The starting design is an antibody Fv that sits across helices and loops of a BetR domain protein from Negativicutes, holding it mainly through CDR-H2 and CDR-L1. All structures and binding outcomes described here are computed, so experiments might show something different.

Target: MFNKHKFKASIIAAGMNMEDVANFLGLNTSTLYRKINGSSDFTRIEIKKIQDLLNLDMCKIGEIFFT

Starting design: VH: QVQLQQSGPRLVRPSQTLSLTCAISGDSVSNSRASSSWIRQSPSRGLEWLGRTYYSFIWLNDYAVSVKSRITVNPDTSRNQFTLQLNSVTPEDTALYYCARVVKISKDREEHYWGQGTLVTVSS VL: QSALTQPASVSGSPGQSITISCTGTSSDIGDYDEVSWYQQHPDKAPKVLLYDVSKRASGVSSRFSGSKSGNTASLTISGLQAEDQADYHCSSLNDDNEYVFGGGTKLTVL

The two are predicted to dock like this:
Amino acid sequence: MFNKHKFKASIIAAGMNMEDVANFLGLNTSTLYRKINGSSDFTRIEIKKIQDLLNLDMCKIGEIFFT
Amino acid sequence: QVQLQQSGPRLVRPSQTLSLTCAISGDSVSNSRASSSWIRQSPSRGLEWLGRTYYSFIWLNDYAVSVKSRITVNPDTSRNQFTLQLNSVTPEDTALYYCARVVKISKDREEHYWGQGTLVTVSS
Amino acid sequence: QSALTQPASVSGSPGQSITISCTGTSSDIGDYDEVSWYQQHPDKAPKVLLYDVSKRASGVSSRFSGSKSGNTASLTISGLQAEDQADYHCSSLNDDNEYVFGGGTKLTVL
Repeated sequence: MFNKHKFKASIIAAGMNMEDVANFLGLNTSTLYRKINGSSDFTRIEIKKIQDLLNLDMCKIGEIFFT
Repeated sequence: QVQLQQSGPRLVRPSQTLSLTCAISGDSVSNSRASSSWIRQSPSRGLEWLGRTYYSFIWLNDYAVSVKSRITVNPDTSRNQFTLQLNSVTPEDTALYYCARVVKISKDREEHYWGQGTLVTVSS
Repeated sequence: QSALTQPASVSGSPGQSITISCTGTSSDIGDYDEVSWYQQHPDKAPKVLLYDVSKRASGVSSRFSGSKSGNTASLTISGLQAEDQADYHCSSLNDDNEYVFGGGTKLTVL
């Protein structure tokens, strides 16, 4: 289960915005918003890129993507 | 005006590394709104996307699963180009290779550029 | 076997409209809005016609339009002209973050 609020909090804490994250993932901004809003899932490659971008440990990854 | 100029050998022996270069004029390879790809075309497999490189805070890559173990796509900012290296080639890697770029001009507009293609034959 | 399925050929007469389909699995064409269409004349590089399902590339005639419903994207060419005779390819971003292509469609203008 994806936790939108913890995801957004992590981005803000890193000093970034949604466009920065979409660019890092190699996605259109619209595609990122569809994933955040639950219209489609994050892929394992996208989760890995997010982990690297935000320097998240496995505990935080679990809290955001696998609750 | 953005232009892509391809270069590299047209004949490569089996087991060697295929190396191609795509020189960019009119834009920077490190343009954070751009993505640089290699695509190949053969009669048996049609068009096949191989991989890309792009810059977003750091340099990033995505590679097709079918070639992921053998491919590297690298930017070269000093020469304003990007390269393809495909290791351990076989005759099945014989194809017409294209470089391509996509540049996001605005939220709703992209520009697309393709090189002219390089026919690479893998043969003894 | 291409990840996306296109008809091998289609034909039409000048002035008619034709539609080329591009169908994949949910994982290959799914909910992504990153479907592109390319026109390729003999011995030429592909030229992008549409991207993001329905957005026309710069300089592309409004005779070319695109849509997507479920796992099927469509390219429609209205007012068919002789110069439209070419190969047409679709592509999409998939769940493995790869761009996958269709097998291509040869359009013959009669």

Numbering is sequential along each chain; binder residues are marked VH or VL, and unmarked residues belong to the target. VH Ser56, VH Ile58 and VH Leu60 gather around Phe24, while VH Arg52 and VH Tyr54 hydrogen-bond to the nearby target backbone and VH Asp62 pairs with Lys49. CDR-L1 lies along Asn28, Thr31, Arg34 and Lys35, and VL Asn97 rests against Ile45.

With VH p.Tyr54Asn in place, the binder is predicted to fall far below the running best, here the starting design. The tyrosine lies against Gly26 and hydrogen-bonds to Lys49 and the backbone of Phe24 and Gly26. The variant cannot be placed reliably, perhaps because asparagine lacks the reach and flat surface needed to cover this backbone.

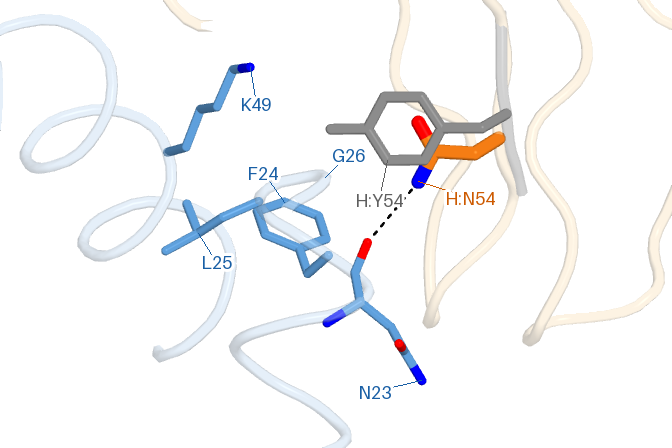
VH p.Tyr54Asn beside Phe24, Gly26 and Lys49, with the old side chain gray, the new one orange and target residues blue. The close-ups each come from a single predicted structure, whose polar contacts are dashed; a bond that most other predictions lack is treated as absent in the text.

A first look at VH p.Lys104Asn with VL p.Tyr99Ser suggests much poorer predicted binding. The CDR-H3 lysine hydrogen-bonds to Asn28, whereas the CDR-L3 tyrosine only grazes Gly26. Both side chains become shorter and no dependable binding arrangement emerges, so the loss cannot be assigned to either.

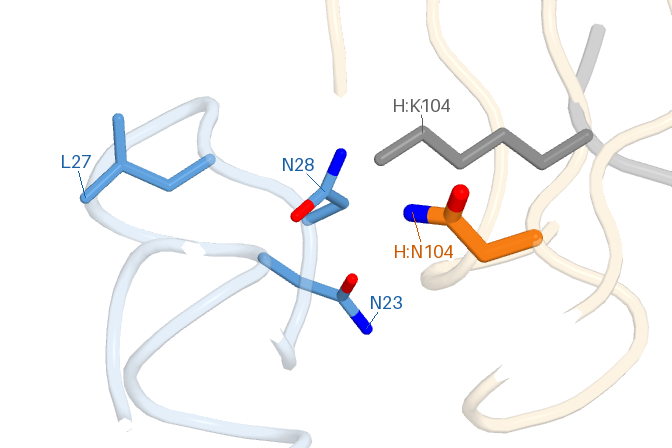
VH p.Lys104Asn near Asn23, Leu27 and Asn28.

Predicted binding with VH p.Ile58Lys improves. The isoleucine in CDR-H2 offers only nonpolar contact with Phe24; lysine keeps that contact and adds a salt bridge to Asp52. Its hydrocarbon stem and charged tip appear to suit a spot where an aromatic ring neighbours an acid. The backbone of VL Asp33 also gains a hydrogen bond to Asn28, and this design becomes the running best.

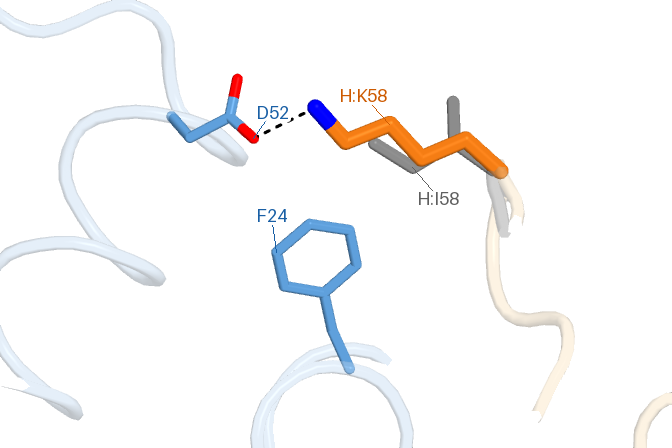
VH p.Ile58Lys with Phe24 and Asp52.

Assessed against the target, the VH p.Phe57Tyr variant is expected to bind less strongly than the running best. This CDR-H2 phenylalanine lies among Met16, Asp20, Phe24 and Leu53. Tyrosine keeps the hydrophobic partners but loses Asp20, and the bond from VL Asp33 to Asn28 disappears. The added hydroxyl may be hard to accommodate in such a largely nonpolar patch.

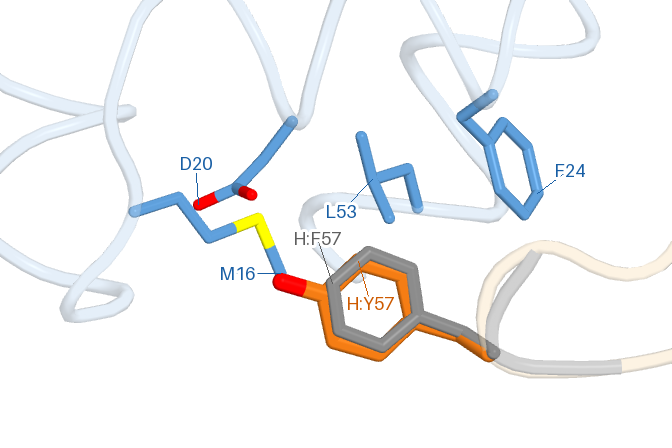
VH p.Phe57Tyr among Met16, Asp20, Phe24 and Leu53.

The computed result for VH p.Ser56Ala with VL p.Asn97Ser is tighter binding. Alanine gives up the serine's hydrogen bond to the Phe24 backbone but fits against both Asn23 and Phe24, suggesting that a small nonpolar group suffices here. In CDR-L3, the new serine touches Ile45 as the asparagine does. Elsewhere, VL Tyr32 recovers a hydrogen bond to Lys35, while VL Asp33 loses its bond to Asn28. Both replacements are carried forward, their separate contributions unknown.

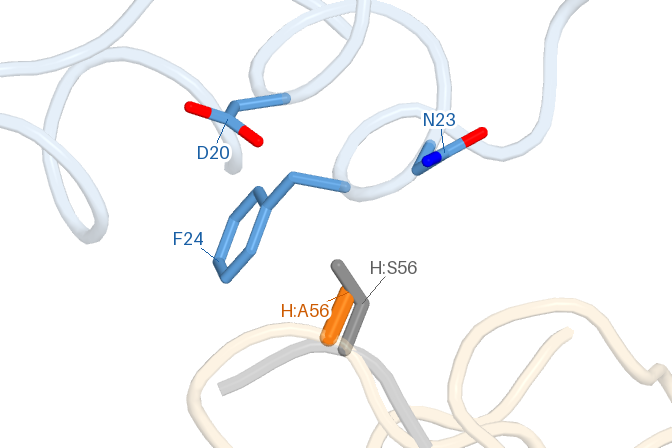
VH p.Ser56Ala beside Asp20, Asn23 and Phe24.

Modelling suggests that, upon VH p.Tyr54Gly and VL p.Asp33Thr, the binder loses a great deal of affinity. Glycine removes the ring that covers Phe24 and Gly26, and threonine removes a CDR-L1 carboxylate that, in the running best, hydrogen-bonds to Ser30 and pairs with Arg34. The resulting complex is too uncertain to interpret. The outcome agrees with the earlier loss at VH Tyr54, although either replacement could contribute.

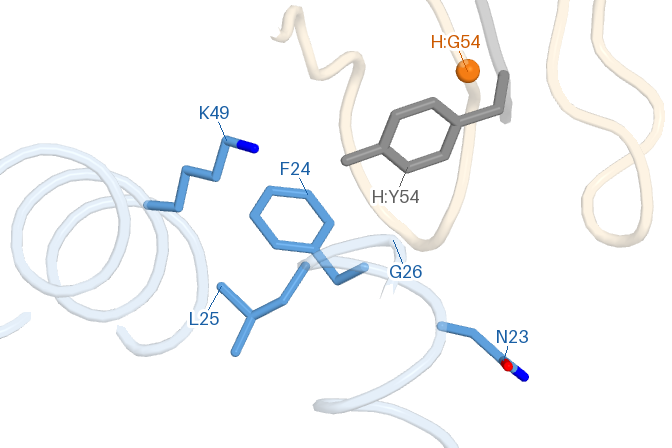
VH p.Tyr54Gly near Phe24, Gly26 and Lys49.

With VL p.Asp31His in place, the binder is predicted to underperform the running best. This CDR-L1 position keeps its backbone hydrogen bond to Arg34 and trades contact with Ser40 for packing and hydrogen bonding at Ser39. CDR-H2 gains contacts at Leu25 and Gly26, but VL Asp33 loses its bond to Ser30 and VL Glu34 its bond to the Asn28 backbone. Histidine may thus find a partner at the expense of its own loop.

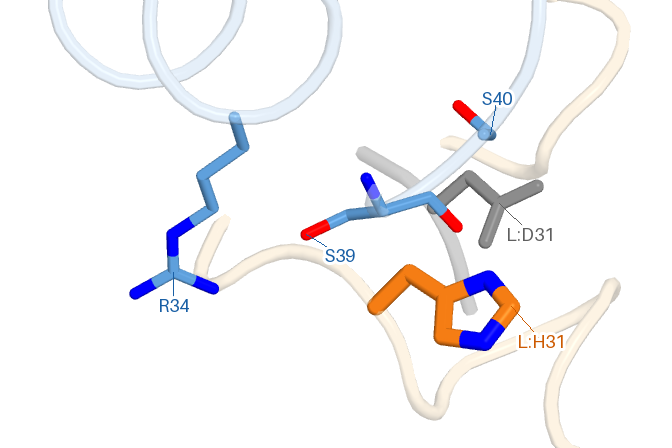
VL p.Asp31His with Arg34, Ser39 and Ser40.

On a first reading, VL p.Leu93Ile with VL p.Ser97Leu seems to hurt predicted binding severely. Both lie in CDR-L3. The isoleucine settles against Leu27, which VL Leu93 only brushes, and VL Leu97 extends beyond Ile45 to Leu27 and Lys49. The added packing does not explain the loss, though a nonpolar side chain might screen Lys49 from water without offering it a polar partner.

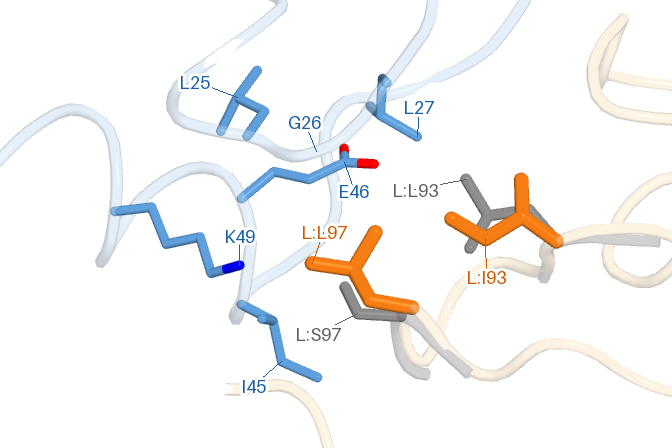
VL p.Ser97Leu and VL p.Leu93Ile near Leu27, Ile45, Glu46 and Lys49.

When VH p.Lys104Gln and VL p.Ser97Leu are assessed together, the modelled variant binds far less strongly than the running best. In that reference design, the lysine skims Asn23, Leu27 and Asn28, and the serine meets Ile45. The variant docks differently, with glutamine bonding to the Phe2 backbone and leucine against Lys8 and Met18. This design shares VL Leu97 with the preceding one, which casts suspicion on the leucine without isolating it.

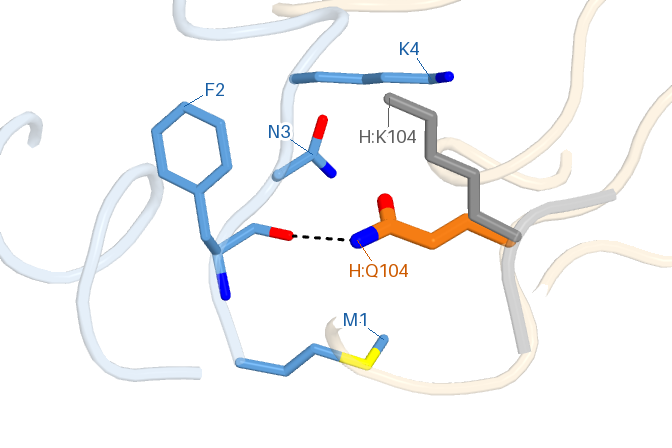
VH p.Lys104Gln near Met1, Phe2, Asn3 and Lys4, with the old binder laid onto the new pose.

For VL p.Glu34Arg, the computation gives much weaker binding. The CDR-L1 glutamate lies against Asn28 and hydrogen-bonds to its backbone and to Thr31. Arginine is longer, oppositely charged and a hydrogen-bond donor, so it probably cannot serve a site arranged around an acceptor. No trustworthy placement is obtained for the variant.

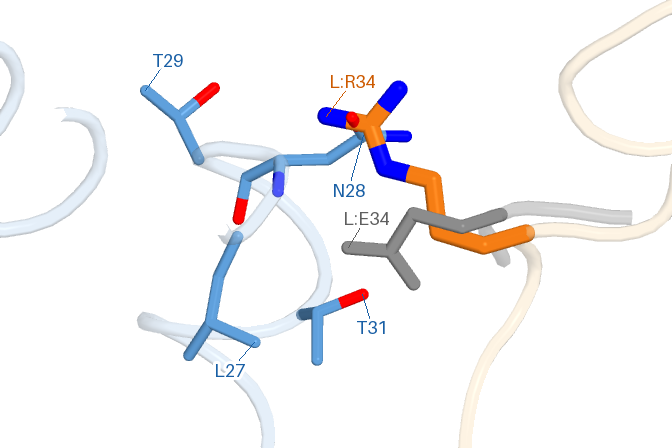
VL p.Glu34Arg near Leu27, Asn28 and Thr31, with the variant laid onto the earlier design's pose.

Modelling suggests that, upon VL p.Asp95Lys and VL p.Ser97His, the binder gains affinity. Where serine meets only Ile45, histidine nestles among Leu27, Ile45 and Glu46 and hydrogen-bonds to Glu46, Lys49 and the Leu25 backbone. A ring that can both donate and accept plausibly suits this mixed surface better than leucine does. The lysine, also in CDR-L3, exchanges the aspartate's packing against Thr43 for glancing contact with Thr43 and Ile45.

Around them, VL Tyr32 reaches Leu27 and Glu46, and the VL Gly30 backbone bonds to Arg34. Lys49 loses its bond to VH Tyr54 but is no longer close to the like charge of VH Arg52. Both replacements enter the running best, and the gain belongs to the pair.

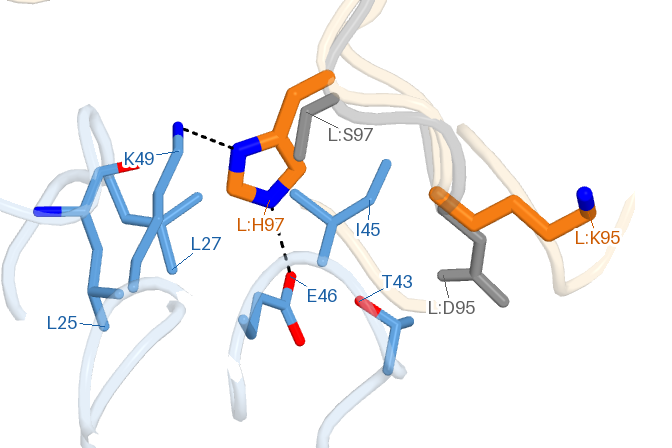
VL p.Ser97His and VL p.Asp95Lys with Leu25, Leu27, Thr43, Ile45, Glu46 and Lys49.

With VH p.Arg33Ser and VL p.Asp31Gly in place, the binder is predicted to trail the running best by a wide margin. The CDR-H1 position has no lasting contact with the target before or after. In CDR-L1, glycine gives up Ser40 and bonds to Arg34 through its backbone, while VL Gly30 loses Arg34 and VL Asp33 loses Ser30 and Thr31. A more flexible loop may be responsible, though an indirect effect of the VH replacement remains possible.

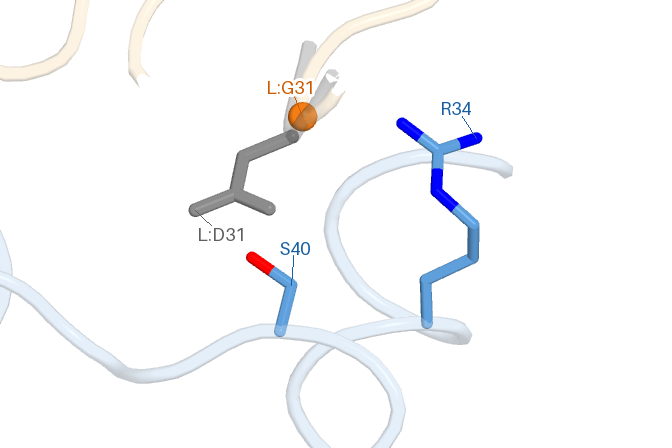
VL p.Asp31Gly beside Arg34 and Ser40.

A brief appraisal of VH p.Tyr54Met with VL p.Asp31Glu points to a large drop in predicted binding. Methionine merely brushes Asn23 and Phe24, reproducing none of the tyrosine's hydrogen bonds to the target backbone. Its neighbours loosen too, as VH Arg52 releases Gly26, VH Ala56 leaves Asn23 and VH Lys58 leaves Phe24. New hydrogen bonds from the glutamate to Ser40 and from VH Lys58 to the Asp52 backbone apparently do not compensate.

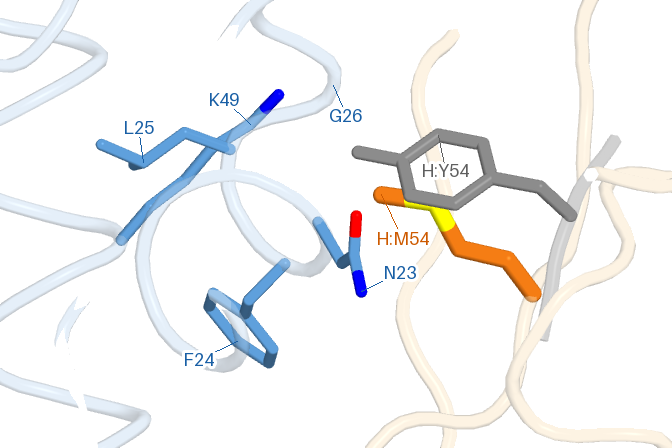
VH p.Tyr54Met near Asn23, Phe24, Gly26 and Lys49.

Predicted binding with VL p.Asp33Thr and VL p.Lys95Leu worsens greatly. The aspartate's hydrogen bonds to Ser30 and Thr31 give way to a faint contact between threonine and Arg34, while leucine, like lysine, stays at the margin near Thr43. VL Gly30 and VL Tyr32 also lose contacts, and VH Tyr54 trades its Gly26 bond for one to Lys49. Disruption of the CDR-L1 network is a plausible cause, but the lost lysine may matter as well.

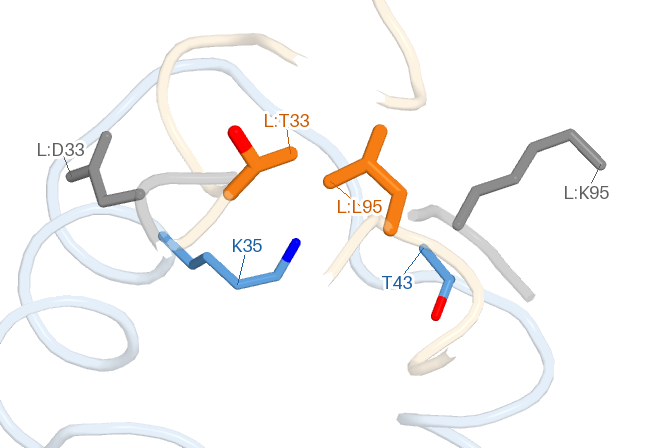
VL p.Asp33Thr and VL p.Lys95Leu with Lys35 and Thr43, the old binder laid onto the new pose.

Assessed for binding, the design combining VH p.Phe57Ile and VL p.Asp33Ile is expected to hold the target far less strongly than the running best. VH Ile57 retains Met16 and Leu53 but no longer reaches Asp20. VL Ile33 makes no sustained contact, forfeiting the bonds to Ser30 and Thr31, and its loop loses contacts with Arg34 and Ser40. Branched aliphatic groups seem unable to stand in for the ring, the carboxylate or both.

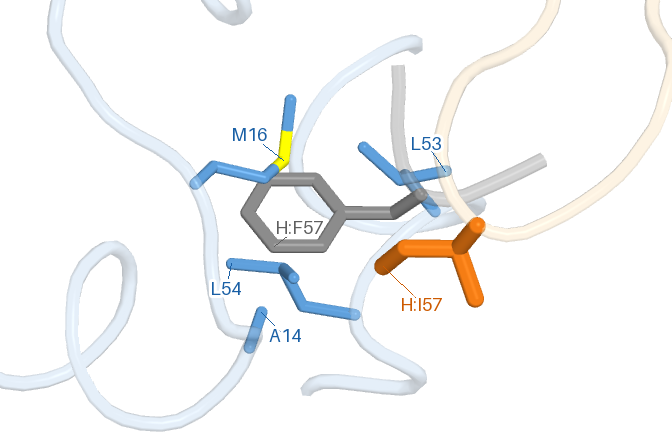
VH p.Phe57Ile near Ala14, Met16, Leu53 and Leu54, with the old binder laid onto the new pose.

The computed effect of VH p.Arg52Tyr with VH p.Ala56Trp is much weaker binding. In the running best, the arginine hydrogen-bonds to the Gly26 backbone and the alanine fits against Asn23 and Phe24. Tryptophan may be too large for that space, and tyrosine may miss the backbone, but without a credible model of the complex both explanations remain tentative.

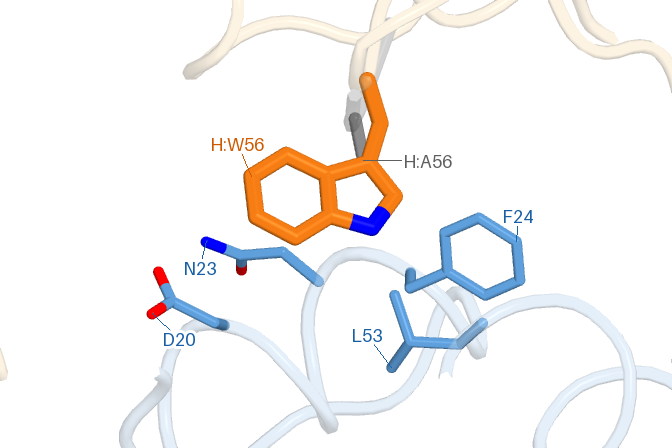
VH p.Ala56Trp near Asp20, Asn23, Phe24 and Leu53, with the variant laid onto the earlier design's pose.

Modelling suggests that, upon VL p.Lys95Asn, the binder loses affinity. Asparagine sits more firmly against Thr43 than lysine does, and VH Tyr54 regains Lys49, yet VL Gly30 loses Arg34 and VL Tyr32 loses Leu27. Direct contact does not account for the preference for lysine, which may act through its charge or the positioning of the VL loops.

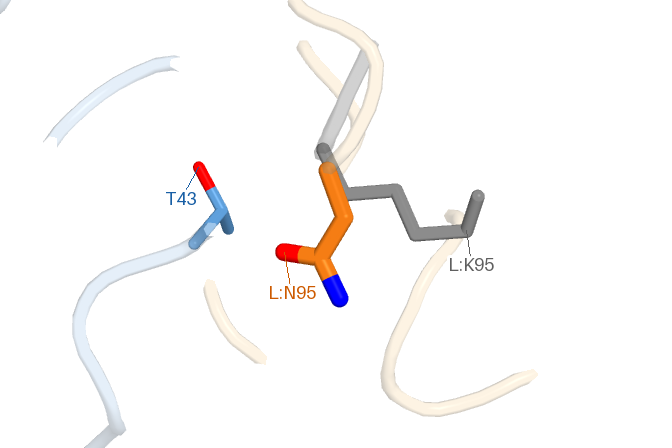
VL p.Lys95Asn beside Thr43.

The best design overall therefore carries VH p.Ser56Ala, VH p.Ile58Lys, VL p.Asp95Lys and VL p.Asn97His relative to the start. It is predicted to bind far better than the starting design, with a confidently modelled interface.

Final design: VH: QVQLQQSGPRLVRPSQTLSLTCAISGDSVSNSRASSSWIRQSPSRGLEWLGRTYYAFKWLNDYAVSVKSRITVNPDTSRNQFTLQLNSVTPEDTALYYCARVVKISKDREEHYWGQGTLVTVSS VL: QSALTQPASVSGSPGQSITISCTGTSSDIGDYDEVSWYQQHPDKAPKVLLYDVSKRASGVSSRFSGSKSGNTASLTISGLQAEDQADYHCSSLNKDHEYVFGGGTKLTVL

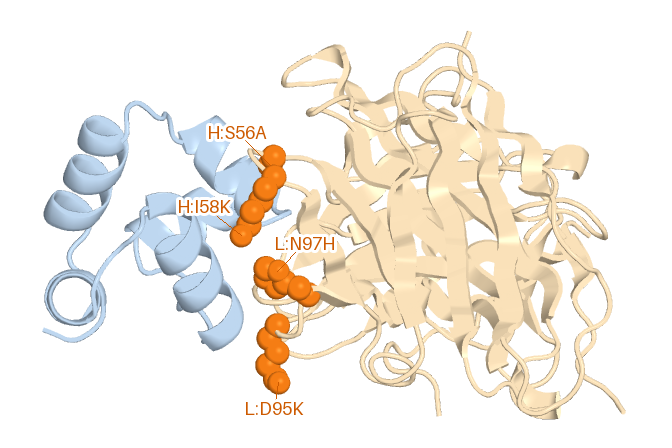
The final complex, with the target pale blue, the binder pale orange and side chains that differ from the start as orange spheres.

Against this target, the predictions favor a CDR-H2 that covers Phe24 and hydrogen-bonds to the adjoining backbone. VH Tyr54 does both, supported by VH Arg52, and every design lacking it fares far worse. The preferred surroundings are a small side chain at VH position 56, an unsubstituted aromatic ring at VH position 57 facing Met16 and Leu53, and a long cation at VH position 58 spanning Phe24 and Asp52.

In VL, the predictions favor keeping VL Asp31, VL Asp33 and VL Glu34 along the polar stretch from Asn28 to Ser40, with VL Tyr32 among them. They also favor VL Lys95 together with a polar ring, VL His97, where Leu27 and Ile45 meet Glu46 and Lys49. They argue against reversing the charge at VL position 34 and, on the weaker evidence of paired replacements, against bulk at VH position 56, leucine at VL position 97 and removal of VH Lys104. Added contact alone is a poor guide, since several designs gain local packing and still lose predicted affinity.